# Fitting a nanobody to a ketosteroid isomerase-like protein

A largely polar protein surface is already well served by water, so a binder must replace the hydrogen bonds it displaces and find partners for any charges it buries. The site considered here, on a ketosteroid isomerase-like protein from Burkholderiales, poses this problem across a loop, a short strand and a helix. All structures and binding outcomes below are computed, and none has been measured experimentally.

Target sequence: MQRLELLRRIYAKDRDALYGNLHMDFVCHTPGSSQIAGSFRGAEGMRWHVQQMQELTGQTFRPRHEDVFMLAGDWATVPVRLAAFRQGKTLDMRAFGIWRFADGLLAEHWEMPVDLAVFDEFWR

Starting nanobody (VHH): EVQLVESGGGVVQPGGSLRLSCVASRIPFSDDQMAWYRQTPGNQRDWLATIKPGGDTFYADSVKGRFTVSRDNAKNTVYLQMNSLRPEDTALYYCRDNSGGYWGQGTLVTVSS

Here is the predicted structure of the unmutated complex.
């Protein structure tokens, strides 16, 4: 219940829920070969990564969730739809946010788009 | 304890060149994405260039073709080669460890006749 409520707050864009619950060794991973791909440590790495995506899309980057949170053990998976506009291109794609918990805190995150080639081209 | 120390700033005439260096300590430098930013008084820091651990580079449109970012993992150092400098390039230049979220203190570049 506590983890489900945390995820609901995070996906409702409660920034305090996200940044206030990061493990000290937290890492956010974005796959691919684009300029936004890489690993970003801690609150400051994550905050910059989020800011970069908003700046590149003119504040149009909007992951939308379907109020589905799949939890098992120390793992959670959240189906989302990624939506954004950039340089005349439109992103509209299924992805999965994957979270690992450690010591009751968010320890790792992956954003896994279903079509990495299209994802990379959007962020080019 | 983490330190990013920029150097190489100074005064240069329009059309001139400068090479900035940023020496990093106490980060996993060879694993980290590094970047350069600049800031003028009263404005937010502007992103200029990014270099990934594997060497891939990305540039803001305002500097593409004039600035080149590079890295030397053996020296924990990232560089910014700035060519064809303009008065508009006058700013405080910052190194950033994007992966770890750390900033350097900045080095001043002044482009004036």
């Amino acid at each position: 219940m506590q983890r489900l409520e945390l995820l609901r707050r995070i996906y409702a864009k409660d920034r305090d829920a996200l940044y206030g619950n990061l493990h000290m060794d937290f890492v956010c991973h974005t796959p691919g070969s684009s300029q936004i791909a890489g690993s970003f440590r801690g609150a400051e790495g994550m905050r910059w990564h989020v800011q970069q995506m908003q700046e590149l899309t003119g504040q149009t980057f909007r992951p939308r969730h379907e109020d589905v949170f799949m939890l098992a053990g120390d793992w959670a998976t959240v189906p989302v739809r990624l939506a954004a506009f950039r340089q005349g291109k439109t992103l509209d794609m299924r992805a999965f946010g994957i979270w690992r918990f450690a010591d009751g805190l968010l320890a790792e995150h992956w954003e896994m788009p279903v079509d990495l080639a299209v994802f990379d081209e959007f962020w080019r | 304890e983490v330190q990013l120390v920029e150097s190489g700033g100074g005064v240069v005439q329009p059309g001139g060149s400068l090479r900035l260096s940023c020496v990093a300590s106490r980060i996993p430098f060879s694993d980290d994405q590094m970047a350069w930013y600049r800031q003028t008084p009263g404005n937010q820091r502007d992103w200029l260039a990014t270099i990934k651990p594997g060497g891939d580079t990305f540039y803001a449109d305002s500097v593409k073709g004039r600035f080149t970012v590079s890295r030397d993992n053996a020296k924990n150092t990232v560089y910014l080669q700035m060519n064809s400098l303009r008065p508009e390039d006058t700013a405080l230049y910052y190194c950033r460890d994007n992966s770890g979220g750390y900033w350097g203190q900045g080095t001043l570049v002044t482009v004036s006749s």

Residues are numbered sequentially along each chain, not by an antibody scheme. Each candidate makes substitutions in the baseline, the best binder so far, and is compared with it. The first baseline is the starting nanobody, which has no reliable predicted placement on the target.

## 1. N98Q

N98Q, in the binder's CDR3, is expected to hurt. Glutamine keeps the amide but carries it one methylene farther out. Neither version docks convincingly, so contacts cannot explain the difference, and N98 stays.

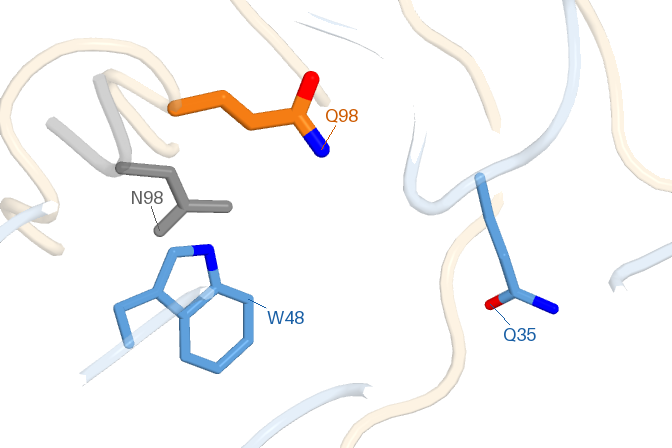
N98Q near target Q35 and W48, with the old side chain in gray, the new one in orange and target residues in blue. Only one of the repeated predictions is pictured each time, with dashes for its possible hydrogen bonds; the text follows the consensus of the predictions, so the two can differ.

## 2. K52N

With K52N in CDR2, predicted binding is reduced. A long, positively charged side chain becomes a short, neutral amide. Without a dependable pose, it is unclear whether reach or charge matters, and the baseline stands.

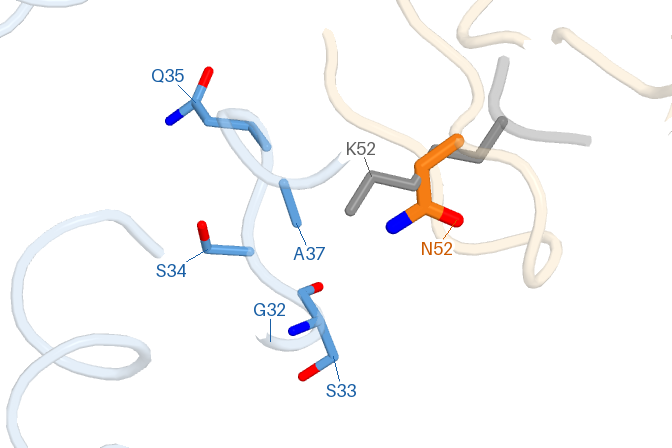
K52N beside target G32, S33, S34, Q35 and A37.

## 3. G101H

The predicted effect of G101H, in CDR3, is negative. Histidine adds a ring and restricts a backbone that glycine leaves flexible. Either could be costly, but the placement remains too uncertain to tell. Glycine is retained.

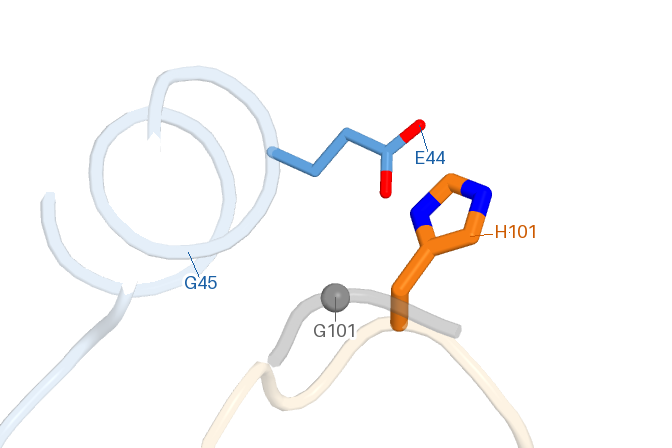
G101H with target E44 and G45.

## 4. D32V and F58H

Together, D32V in CDR1 and F58H in CDR2 reduce predicted binding. One trades a carboxylate for a branched hydrocarbon, and the other makes an aromatic ring more polar. Their effects cannot be separated, no trustworthy contacts are available, and both are dropped.

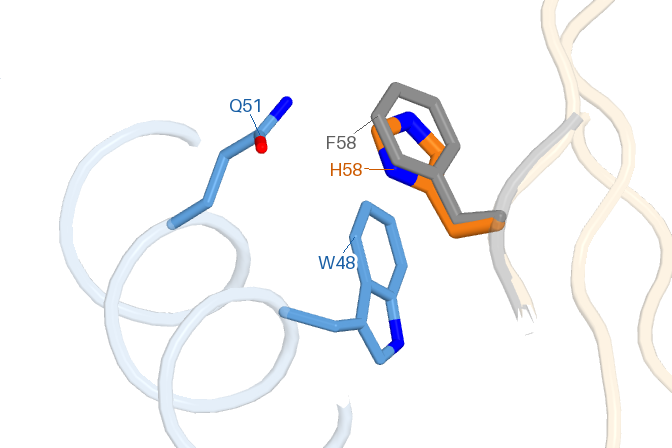
F58H near target W48 and Q51, with the old binder laid onto the new pose.

## 5. N98P

Placing proline in CDR3 through N98P is expected to hurt. Proline removes both the side-chain amide and the backbone NH, and it constrains the loop. The binder still has no settled position, so the cause is unresolved and the candidate is set aside.

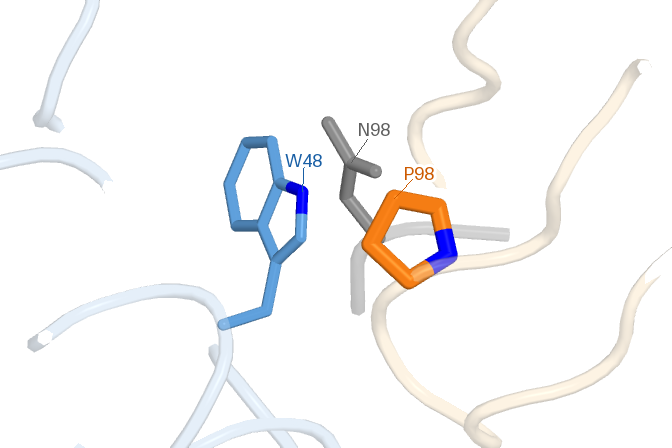
N98P alongside target W48.

## 6. D56R and N98Q

Predicted binding is reduced when D56R in CDR2 accompanies N98Q in CDR3. Since N98Q is also unfavorable alone, this says little about the charge reversal at binder position 56. No credible pose emerges, and neither substitution is kept.

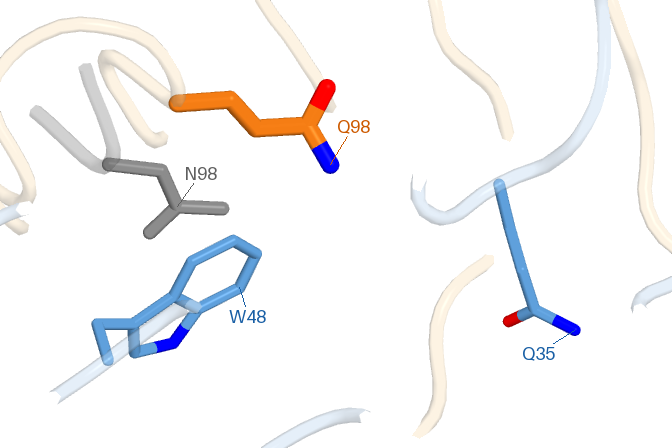
N98Q with target Q35 and W48.

## 7. D32L and K52I

The pair D32L and K52I has a negative predicted effect. Charged side chains in CDR1 and CDR2 become hydrophobic, which may suit a polar surface poorly, although there are no reliable contacts to confirm this. The starting nanobody remains the baseline.

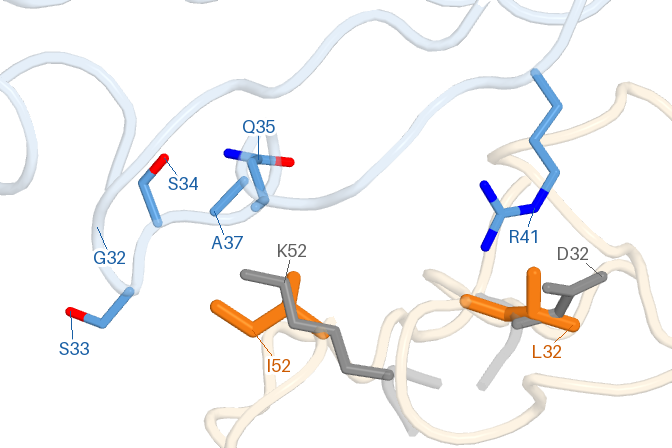
K52I and D32L with target G32, S33, S34, Q35, A37 and R41.

## 8. S99N

S99N, in CDR3, is expected to help. The binder now adopts a well-defined pose, in which its N99 hydrogen-bonds to the backbone of target S39 and forms a backbone-to-backbone hydrogen bond with target R41.

These target residues lie in a strand, whose exposed backbone offers donors and acceptors in a fixed arrangement. Asparagine may help CDR3 settle against that edge, though the serine version offers no dependable pose for comparison. S99N enters the baseline.

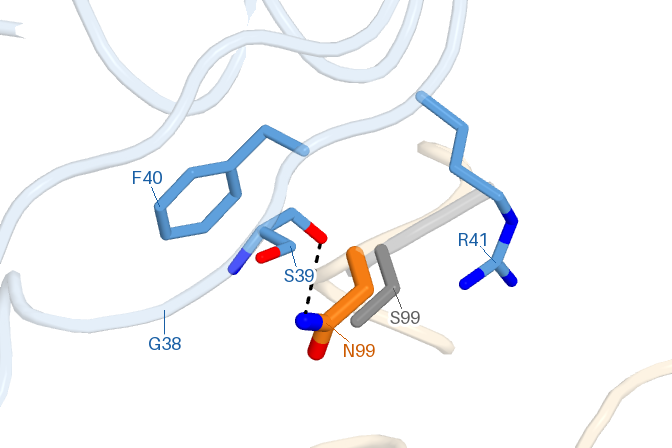
S99N beside target G38, S39, F40 and R41.

## 9. K52R

On this baseline, K52R in CDR2 sharply reduces predicted binding. Binder K52 hydrogen-bonds to the backbone of target S34 and A37, whereas the arginine candidate cannot be placed reliably. The charge is conserved, so the broader guanidinium group may fit poorly where lysine meets the loop in this particular pose. The baseline keeps lysine.

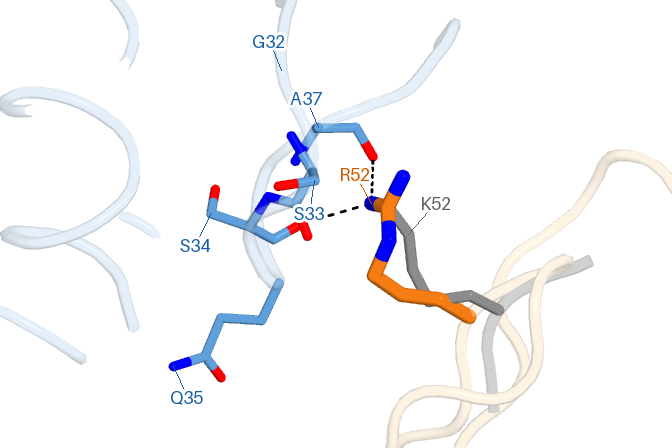
K52R with target G32, S33, S34, Q35 and A37.

## 10. F58H and N98V

Combining F58H in CDR2 with N98V in CDR3 is expected to hurt badly. In the baseline, binder F58 rests against target S34 and Q35, while binder N98 lies against target W48 and hydrogen-bonds to it. The candidate loses its defined pose.

Valine's side chain cannot hydrogen-bond, and histidine offers a smaller, more polar face than phenylalanine. Either or both could be responsible, and neither is carried forward.

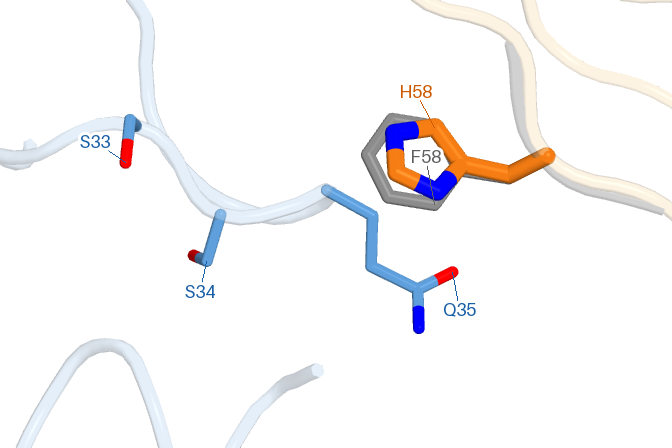
F58H near target S33, S34 and Q35, with the candidate laid onto the baseline's pose.

## 11. D32N

For D32N in CDR1, the predicted effect is strongly negative. Binder D32 forms a salt bridge with target R41, and with asparagine the whole placement becomes uncertain. Because asparagine is close to aspartate in size and shape, the missing negative charge is the likeliest explanation. D32 stays.

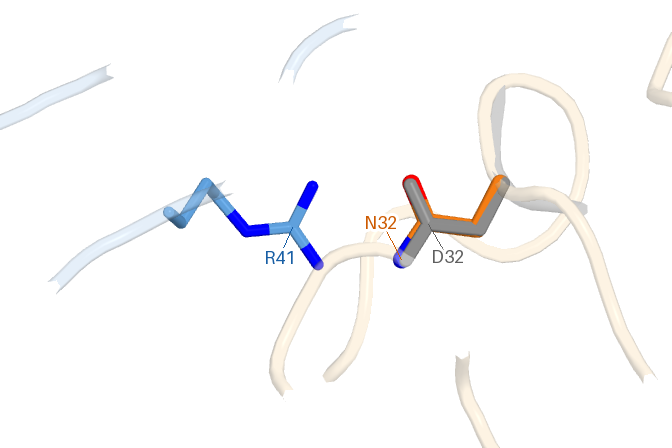
D32N and target R41, with the candidate laid onto the baseline's pose.

## 12. R96V and N99T

Predicted binding is greatly improved by R96V and N99T, both in CDR3. Binder R96 lies against target W48, whereas V96 makes no consistent target contact. Binder T99 preserves the hydrogen bond to the backbone of target S39 and the backbone pairing with target R41, and it also packs against those residues.

The pose shifts as well. In the binder's framework, Y37 gains a hydrogen bond to target Q52 and R45 a salt bridge with target E55. Binder F58 gains contact with target S33 and leaves target Q35, while binder K52 gives up its hydrogen bonds to the backbone of target S34 and A37.

Threonine's branched side chain favors an extended backbone, which may suit strand pairing, and removing the bulky arginine may let the framework approach the target helix. Neither substitution is tested alone, so the credit belongs to the pair, and both join the baseline.

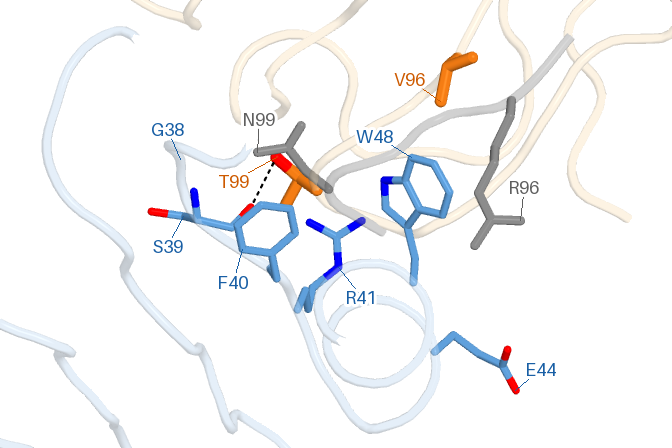
N99T and R96V with target G38, S39, F40, R41, E44 and W48.

## 13. K52R

Made on the updated baseline, K52R has a positive predicted effect. Lysine and arginine at this CDR2 position each hydrogen-bond to the backbone of target G32, so the contacts alone do not explain the gain.

The same substitution is strongly unfavorable in candidate 9. The shifted pose plausibly gives arginine more room or a better angle toward the loop, illustrating how a substitution's value can depend on the rest of the binder. R52 is carried forward.

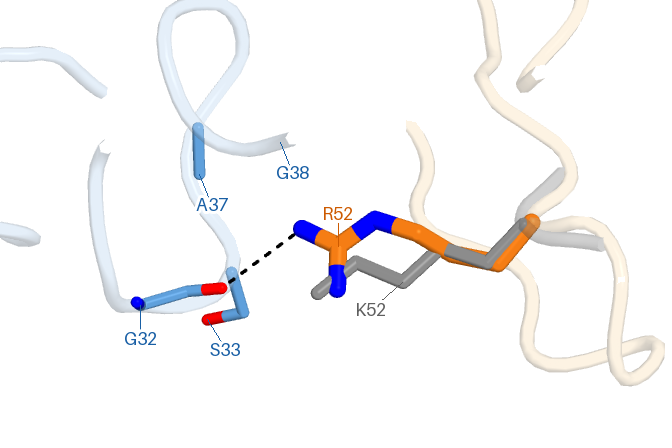
K52R beside target G32, S33, A37 and G38.

## 14. D97S

D97S, in CDR3, is expected to hurt considerably. Binder D97 only grazes target R41, and S97 has no lasting target contact. The larger losses appear elsewhere: binder P28 no longer rests on target R41, binder Y37 leaves target W48, and binder T99 loses its hydrogen bond to the backbone of target S39.

Aspartate may therefore act indirectly, by shaping CDR3 or by supplying negative charge near target R41. It remains in the baseline.

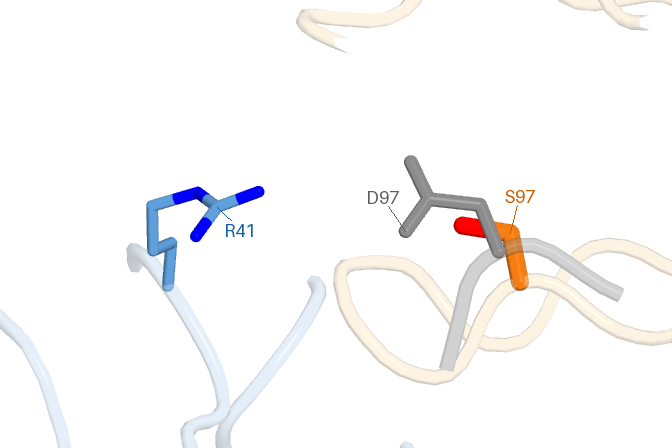
D97S near target R41.

## 15. N98S

With N98S in CDR3, predicted binding is greatly reduced. Binder N98 hydrogen-bonds to target W48, whereas S98 simply sits against it. Binder V96 also comes into contact with that tryptophan, but the added packing apparently does not make up for the lost bond. Serine may be too short to reproduce the amide's geometry, and N98 is retained.

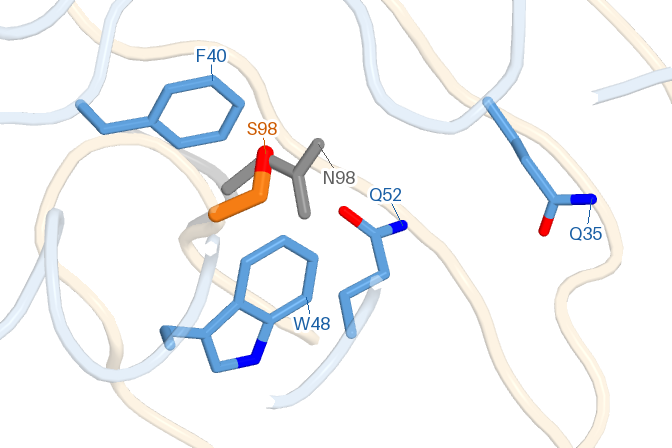
N98S with target Q35, F40, W48 and Q52.

## 16. G101D

The CDR3 substitution G101D has a large negative predicted effect. Binder G101 brushes target E44, G45 and W48, and the aspartate candidate has no reliable placement. Repulsion from target E44 is possible, but histidine is also unfavorable here in candidate 3, so limited space or a need for glycine's flexibility fits both results better. G101 stays.

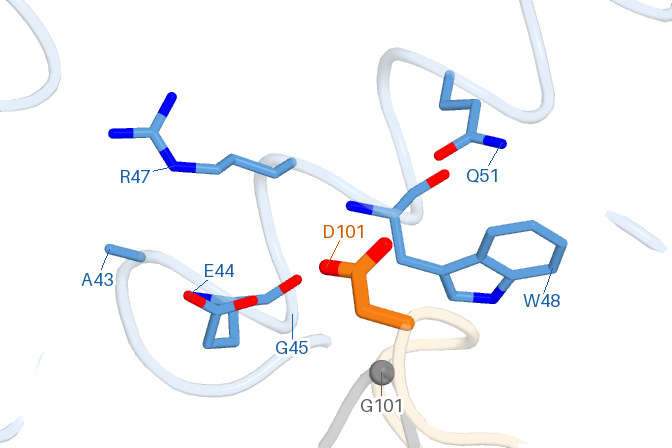
G101D near target A43, E44, G45, R47, W48 and Q51, with the candidate laid onto the baseline's pose.

## The resulting design

Candidate 13 is the best overall. It differs from the start by K52R, R96V and S99T, the last reached through asparagine. Its predicted binding is greatly improved, and its interface is modelled with confidence.

Final sequence: EVQLVESGGGVVQPGGSLRLSCVASRIPFSDDQMAWYRQTPGNQRDWLATIRPGGDTFYADSVKGRFTVSRDNAKNTVYLQMNSLRPEDTALYYCVDNTGGYWGQGTLVTVSS

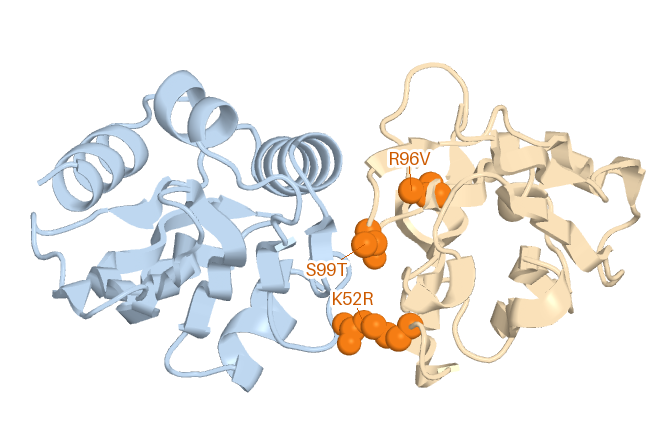
The whole final complex, with the target in pale blue, the binder in pale orange and side chains that differ from the start as orange spheres.

## What this target wants from a binder

The predictions favor an interface organized around target R41 and W48. Target R41 takes a salt bridge from binder D32, packing from binder P28 and backbone pairing from binder T99, which also engages target S39. Target W48 takes a hydrogen bond from binder N98 and aromatic packing from binder Y37 and W103.

Along the target loop, long hydrogen-bond donors meet the backbone, with binder R52 reaching target G32 and binder Q33 reaching target A37. The binder's aromatic F58 and W47 cover target S33 and Q35, respectively. The framework also supplies polar partners: binder Y37 for target Q52, binder R45 for target E55 and binder D61 for target R124. These framework roles rest on modelled contacts alone, since no candidate alters them.

In the binder, the predictions favor aspartate at 32 and 97, asparagine at 98, glycine at 101, and valine at 96 together with threonine at 99. Position 52 appears to suit a long, positive side chain, with arginine preferred only once that pair is present. They argue against removing the acidic groups at 32 or 97, lengthening or replacing the amide at 98, and adding a side chain at 101, even where a substitution looks conservative or the residue scarcely meets the target.